# Side-chain replacements in a nanobody against a WGR domain protein

The target is a WGR domain-containing protein from Actinomycetota, possibly a single domain of it.

Target sequence: MEQRKHWWNGKWGRIARKDVFLRNDADQWYVEQRAGGAEGISRFYEYDSEDEAYDAIRALLDGPDEWRPLDGGTI

Starting nanobody: DVQLVESGGGLVQPGGSLRLSCAASGFTSSRAIMSWFRQAPGKEREFIGAIFTPLGLTYYADSEKGRFTISRDNSKNTLYLQMNSLRPEDTAVYYCAAIPVKRVTSMLAADYWGQGTLVTVSS

Predicted structure:
């Protein structure tokens, strides 16, 4: 299993668009932050638990952008 | 002692295909970002694509999407780059790079680099 949840900051373009993904394998949780949309660059944050990963996501989404959950064929 | 060794480069005609290999040693690539870059003469090194190995997720630069495929063989600790529909402008030295997954890891970051393998696309 690779992707569980996906959020988009509602903006477009390589400078403004950001996406955040919650992902996991067997024992590790990852938050992927992508800047620049489908052609963008990702940074991965590794956590030992789902709770820590969600704490990080809440911090990333806590800002001026209007983040939206996306439901586009994710796992 | 970490070592990345690229192979599979050579001379190929336009429209042809090549598969490059990157054998990793001293390094278990199961929790890493492994990447391909290239550098043409007189140009800056250019990102081609990467794989986030814990989840098998692949990422590609725009210009390479659709012609190049990155894959990995866990049992052989080897990264591959399949290149199709090659053009003269693909002529470059191709480099394998790797960085172990850390608390924060960027897709463009690399701790280790191979020496490169030359690909020449010419009639």
């Amino acid at each position: 299993m690779e992707q569980r949840k996906h959020w988009w900051n509602g903006k477009w373009g390589r400078i403004a668009r950001k996406d955040v993904f919650l992902r996991n394998d067997a024992d590790q949780w990852y938050v992927e932050q992508r800047a620049g949309g489908a052609e963008g660059i990702s940074r991965f944050y590794e956590y030992d638990s789902e709770d820590e990963a969600y704490d990080a996501i809440r911090a990333l989404l806590d800002g001026p952008d209007e983040w939206r959950p996306l439901d586009g064929g994710t796992i | 002692d970490v070592q990345l060794v690229e192979s599979g480069g050579g001379l190929v005609q336009p429209g042809g295909s090549l598969r490059l290999s990157c054998a990793a040693s001293g390094f278990t690539s199961s929790r890493a970002i492994m990447s391909w870059f290239r550098q043409a003469p007189g140009k800056e090194r250019e990102f081609i694509g990467a794989i986030f190995t814990p989840l098998g997720l692949t990422y590609y630069a725009d210009s390479e999407k659709g012609r190049f495929t990155i894959s990995r063989d866990n049992s052989k600790n080897t990264l591959y780059l399949q290149m199709n529909s090659l053009r003269p402008e693909d002529t470059a030295v191709y480099y394998c790079a790797a960085i172990p997954v850390k608390r924060v890891t960027s897709m463009l970051a690399a701790d280790y680099w191979g020496q490169g393998t030359l690909v020449t696309v010419s009639s």

The site comprises target strand residues R23 to D25, Q28, Y30, E32, R34 and I41 to E46, with loop residues R14, E39 and G40. Below, residues belong to the nanobody unless marked as the target's, and numbering runs sequentially along each chain, not by an antibody scheme.

All structures and effects on binding are a prediction model's presumably sensible guesses, not measurements. Each candidate is compared with the parent sequence, the best design so far.

## G56->S

Problem: G56 in CDR2 has no lasting target contact. What does serine do here?

Solution: The candidate is about as good a predicted binder as the parent sequence, which is kept. S56 also makes no steady contact, probably explaining the tie.

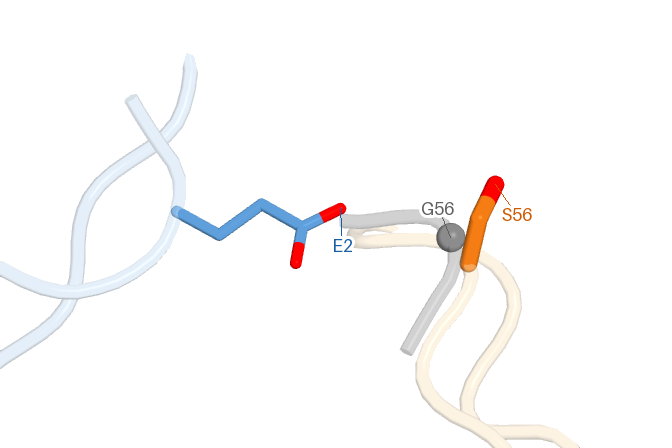
G56->S is shown with target E2, with the old side chain gray, the new one orange and target residues blue. Throughout, dashed lines are the polar contacts of just the one model drawn; some don't hold up in repeat predictions, and the text doesn't count them.

## P54->S, L55->E and T105->Y

Problem: In CDR2, P54 rests on target Y30, and L55 on target R23 and D25. T105 in CDR3 shares a backbone hydrogen bond with target F44. How do these replacements fare?

Solution: They give a far poorer predicted binder, with no reliable pose. Serine may loosen the loop, glutamate may repel target D25, or tyrosine may be too bulky.

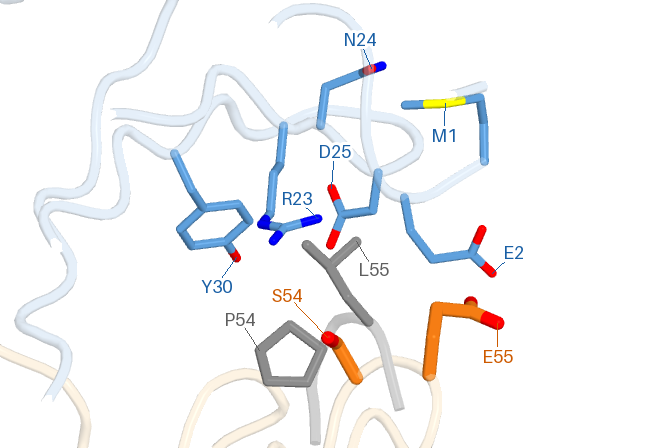
L55->E and P54->S are overlaid on the parent pose with target M1, E2, R23, N24, D25 and Y30.

## F52->I and M107->Y

Problem: F52 in CDR2 lies against target Y30 and F44. M107 in CDR3 touches target S42, and their backbones hydrogen-bond. What follows from replacing both?

Solution: The candidate is a much poorer predicted binder and cannot be placed confidently. Lost aromatic packing at 52 or crowding by a rigid ring at 107 could be responsible.

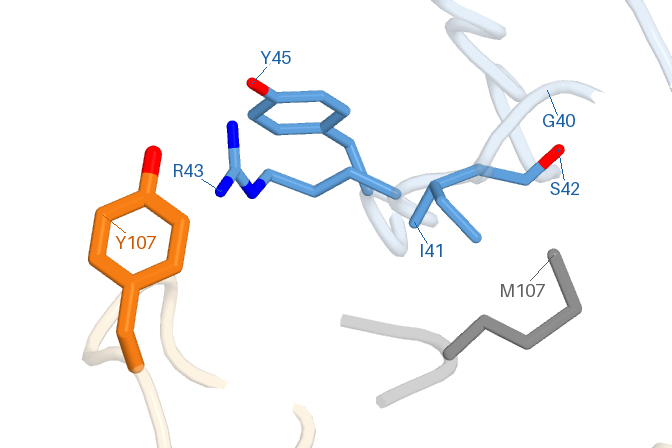
M107->Y is overlaid on the parent pose with target G40, I41, S42, R43 and Y45.

## G56->S, Y59->R and K102->R

Problem: G56 lacks steady contacts. Y59 in CDR2 hydrogen-bonds to target E32 and lies against it and target F44, while K102 in CDR3 grazes target E46. How does this combination compare?

Solution: It is a better predicted binder, and all three replacements enter the parent sequence. R59 hydrogen-bonds to the backbone of target G37, A38 and G40, and touches target R34 despite their like charges. S56 and R102 gain no contacts. Framework F47 meets target I41, while I33 loses its packing against target F44 and R103 its salt bridge to target D48.

The new hydrogen bonds may help, but only G56->S, neutral alone, has been isolated.

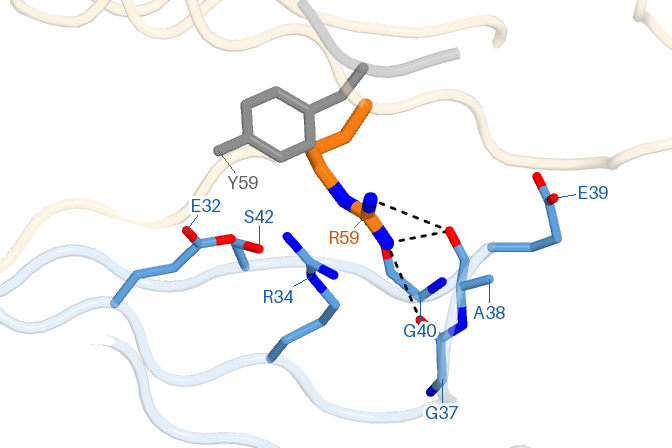
Y59->R is shown with target E32, R34, G37 to G40 and S42.

## R31->G

Problem: R31 in CDR1 hydrogen-bonds to target Y30 and forms a salt bridge with target E46. What happens without its side chain?

Solution: A far poorer predicted binder results, with no dependable pose. This single replacement suggests that arginine's polar contacts anchor CDR1, although glycine's flexibility may also contribute.

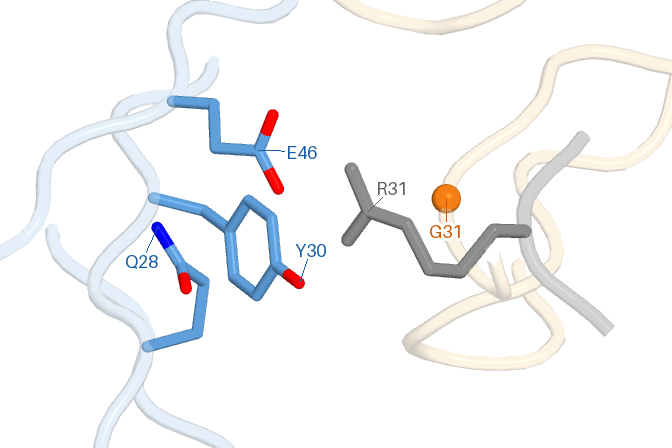
R31->G is shown with target Q28, Y30 and E46.

## R31->F, I33->L and T105->Y

Problem: R31 engages target Y30 and E46. I33 in CDR1 brushes target F44, whose backbone pairs with T105. What do two aromatics and a leucine do?

Solution: This candidate is a far poorer predicted binder whose placement is uncertain. Phenylalanine cannot supply arginine's salt bridge, which may be explanation enough, though the other replacements could add to the loss.

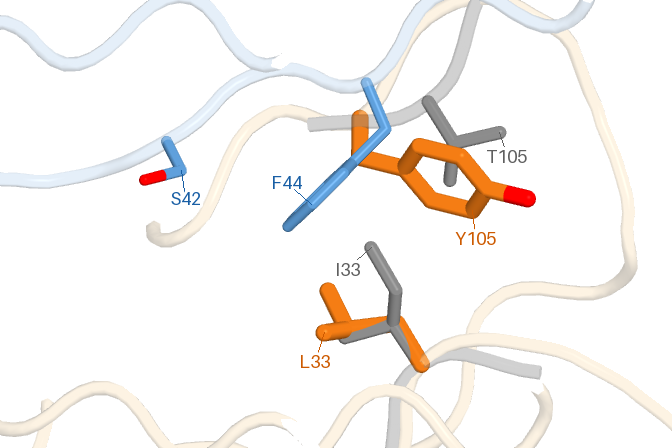
T105->Y and I33->L are overlaid on the parent pose with target S42 and F44.

## L55->N, R103->Y and S106->Q

Problem: L55 covers target R23, D25 and Y30. In CDR3, R103 pairs with the backbone of target E46, and S106 skims target S42 and R43. What is the effect?

Solution: The result is a much poorer predicted binder without a trustworthy pose. Losing leucine's nonpolar surface is one plausible cause, inseparable here from the CDR3 changes.

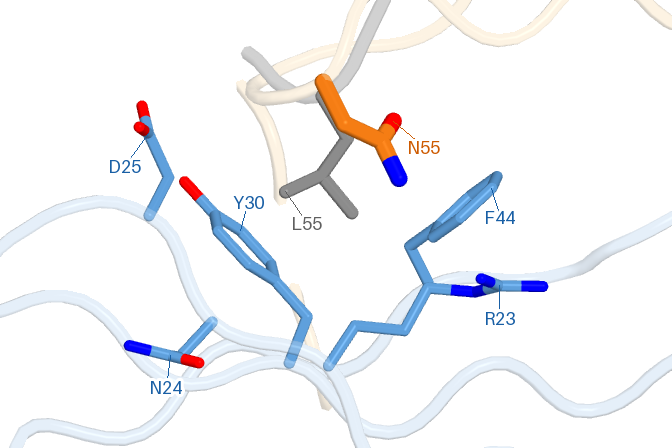
L55->N is overlaid on the parent pose with target R23, N24, D25, Y30 and F44.

## S106->D

Problem: S106 only lightly touches target S42 and R43. How does aspartate compare?

Solution: The candidate is a better predicted binder and becomes the parent sequence. D106 forms a salt bridge with target R43, the likely source of the gain. Elsewhere, I33 regains its packing against target F44, and R59 adds a salt bridge to target E32 and a hydrogen bond to target S42. Packing is lost between F47 and target I41, and between M107 and target F44.

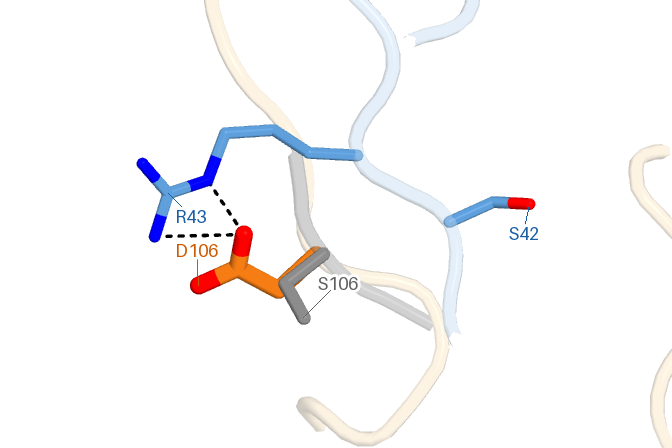
S106->D is shown with target S42 and R43.

## I33->Y and R59->G

Problem: I33 sits against target F44, while R59 contacts target E32, R34, A38, G40 and S42. What if one grows and the other shrinks?

Solution: The pair makes a far poorer predicted binder, with no convincing pose. Glycine removes a network of polar contacts, and tyrosine may crowd target F44.

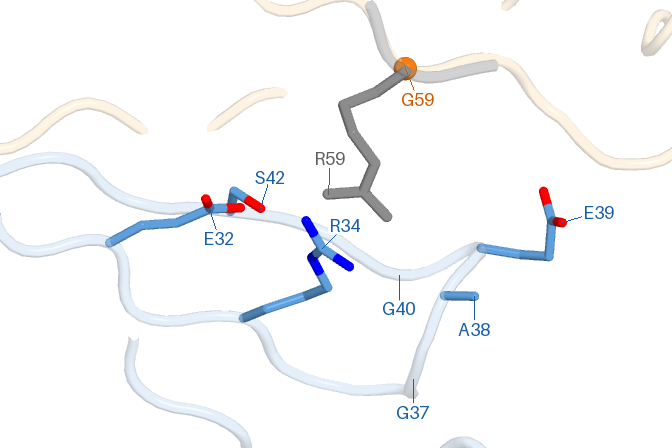
R59->G is shown with target E32, R34, G37 to G40 and S42.

## F52->M, P54->H and T105->L

Problem: F52 and P54 both touch target Y30. Target F44 meets the F52 ring and the T105 backbone. How does replacing all three turn out?

Solution: The candidate is a much poorer predicted binder, and its pose is unresolved. The fit around the target's aromatic rings may suffer. Leucine also lacks threonine's beta branching, which favors an extended backbone.

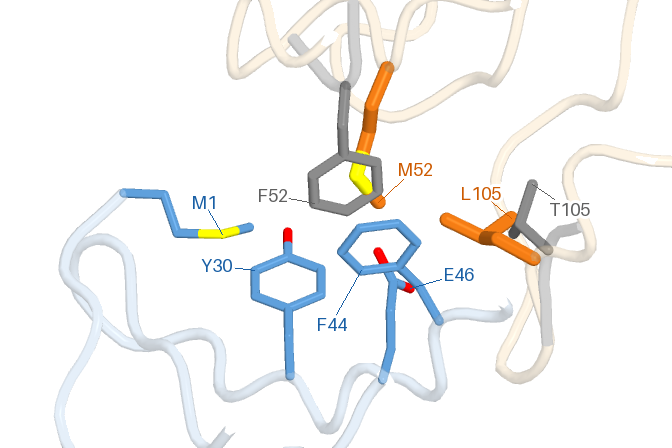
T105->L and F52->M are shown with target M1, Y30, F44 and E46.

## R31->K, R103->H and D106->R

Problem: R31, R103 and D106 form salt bridges with target E46, D48 and R43, respectively. What do these replacements bring?

Solution: They yield a far poorer predicted binder that cannot be positioned reliably. R106 probably repels target R43. Lysine may also miss arginine's hydrogen-bond geometry, and histidine is mostly uncharged.

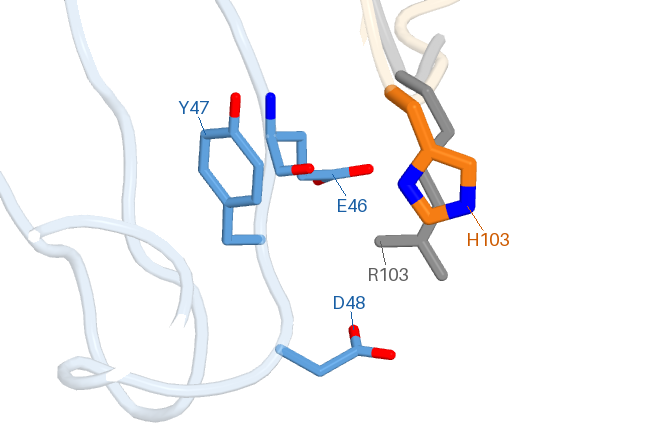
R103->H is shown with target E46, Y47 and D48.

## R59->Y and A110->P

Problem: R59 bonds to target E32, A38, G40 and S42 beside the positive target R34. A110 in CDR3 has no steady contact. How does this pair fare?

Solution: It makes a far poorer predicted binder. Y59 recovers its contacts with target E32 and F44, while L57 loses its packing against target F44. These contacts do not clearly explain so large a drop; proline may strain CDR3.

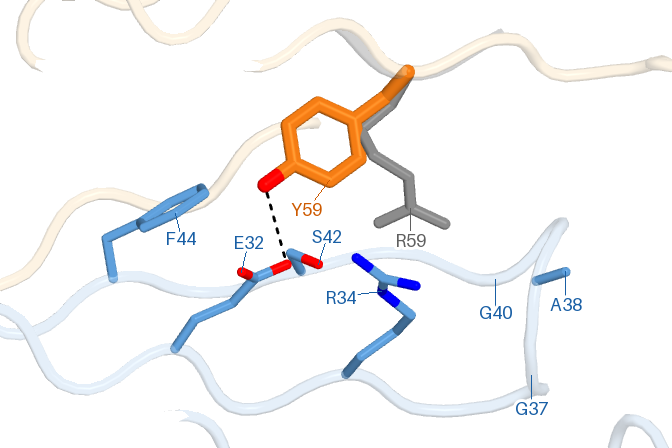
R59->Y is shown with target E32, R34, G37, A38, G40, S42 and F44.

## R59->Y and V101->L

Problem: R59 has the same polar contacts, and V101 in CDR3 grazes target Y30 and E46. What happens when leucine accompanies the tyrosine?

Solution: This is a better predicted binder, and both replacements join the parent sequence. Y59 hydrogen-bonds to target E32 and rests against it and target F44, while L101 still only grazes its neighbors. L57 loses its packing against target F44, and R103 its salt bridge to target D48.

Relieving repulsion with target R34 may help, but neither replacement is isolated. The contrast with the previous candidate points to harm from P110, help from L101, or both.

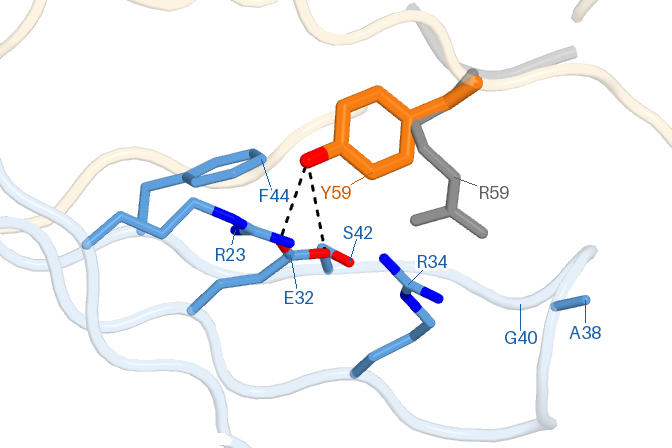
R59->Y is shown with target R23, E32, R34, A38, G40, S42 and F44.

## L57->G and R103->A

Problem: L57 in CDR2 leans on target R23, and R103 shares a backbone hydrogen bond with target E46. What does trimming both do?

Solution: It leaves a much poorer predicted binder with no assured pose. Alanine can still make backbone bonds, so lost leucine packing is a plausible cause, though the R103 side chain may matter too.

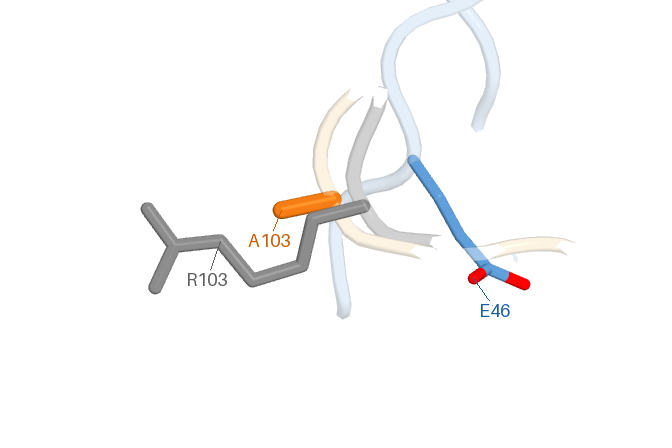
R103->A is shown with target E46.

## R31->Q, P54->N and L55->G

Problem: All three residues touch target Y30. R31 also pairs with target E46, and L55 meets target R23 and D25. How does the candidate compare?

Solution: It is a far poorer predicted binder, its position left in doubt. Removing a positive charge and two packing side chains probably weakens the hold around target Y30.

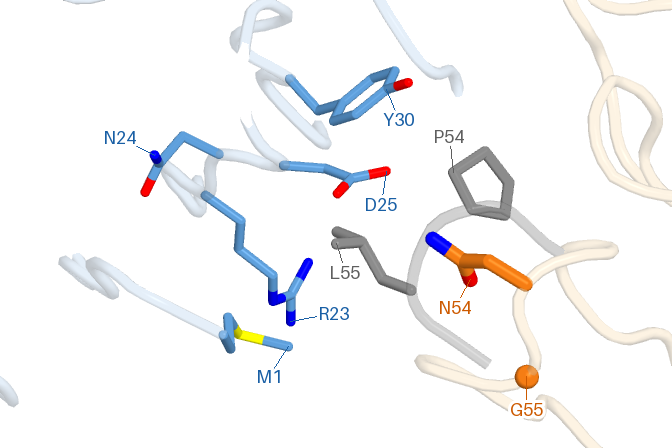
L55->G and P54->N are overlaid on the parent pose with target M1, R23, N24, D25 and Y30.

## I33->M and R103->N

Problem: I33 contacts target F44, and R103 bonds to the backbone of target E46. What do methionine and asparagine change?

Solution: The candidate is a poorer predicted binder. Both contacts persist, so they do not explain the decline. Methionine's flexibility or the loss of positive charge near target E46 and D48 might.

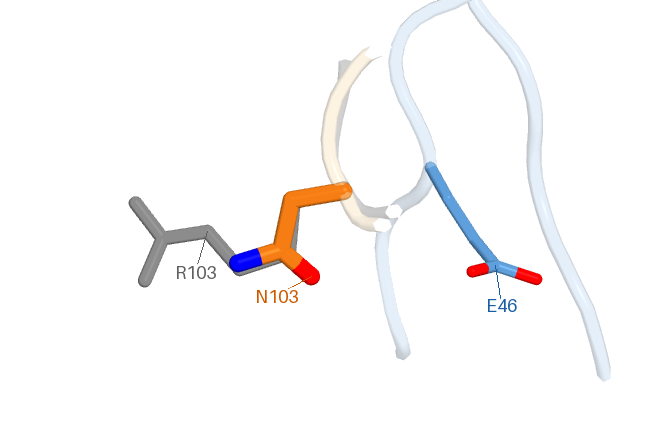
R103->N is shown with target E46.

## P54->L, L55->I and D106->N

Problem: P54 touches target Y30, L55 covers target R23, D25 and Y30, and D106 pairs with target R43. What comes of these replacements?

Solution: They produce a far poorer predicted binder with no credible pose. Asparagine cannot keep the salt bridge, and CDR2 may need particular shapes as well as nonpolar character.

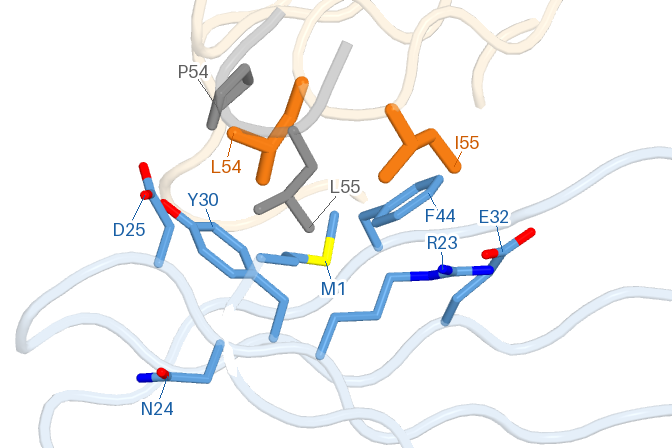
L55->I and P54->L are shown with target M1, R23 to D25, Y30, E32 and F44.

## What this target wants from a binder

The best design is the candidate made by R59->Y and V101->L, a far better predicted binder than the start, with a confidently modelled interface. Its net replacements are G56->S, V101->L, K102->R and S106->D.

Final sequence: DVQLVESGGGLVQPGGSLRLSCAASGFTSSRAIMSWFRQAPGKEREFIGAIFTPLSLTYYADSEKGRFTISRDNSKNTLYLQMNSLRPEDTAVYYCAAIPLRRVTDMLAADYWGQGTLVTVSS

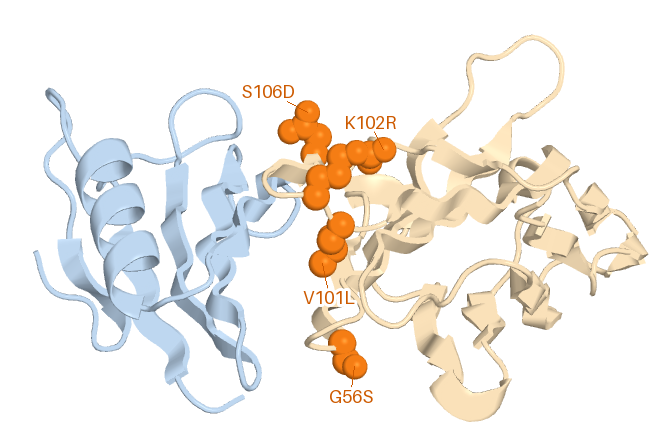
The final complex is shown with the target pale blue, the nanobody pale orange and side chains that differ from the start as orange spheres.

The predictions favor a CDR3 that runs along a target strand, with the backbones of R103, T105 and M107 bonded to target E46, F44 and S42. Nonpolar V104 lies against target R43 and Y45, and M107 and L108 against target I41. Aspartate at 106, facing target R43, is the one gain traced to a single replacement.

They also favor arginine at 31 for target Y30 and E46, and aromatic or nonpolar side chains (I33, F52, P54, L55 and L57) across target F44, Y30 and R23. Position 59 accommodates tyrosine or arginine, either of which can engage target E32. Framework D62 and K65 add salt bridges to target R14 and E39, though neither is tested by replacement.

The clearest thing to avoid is removing the R31 side chain. Evidence from combined replacements also argues against reshaping the CDR2 packing residues, replacing R103, enlarging 105 or 107, losing the negative charge at 106, and placing proline at 110.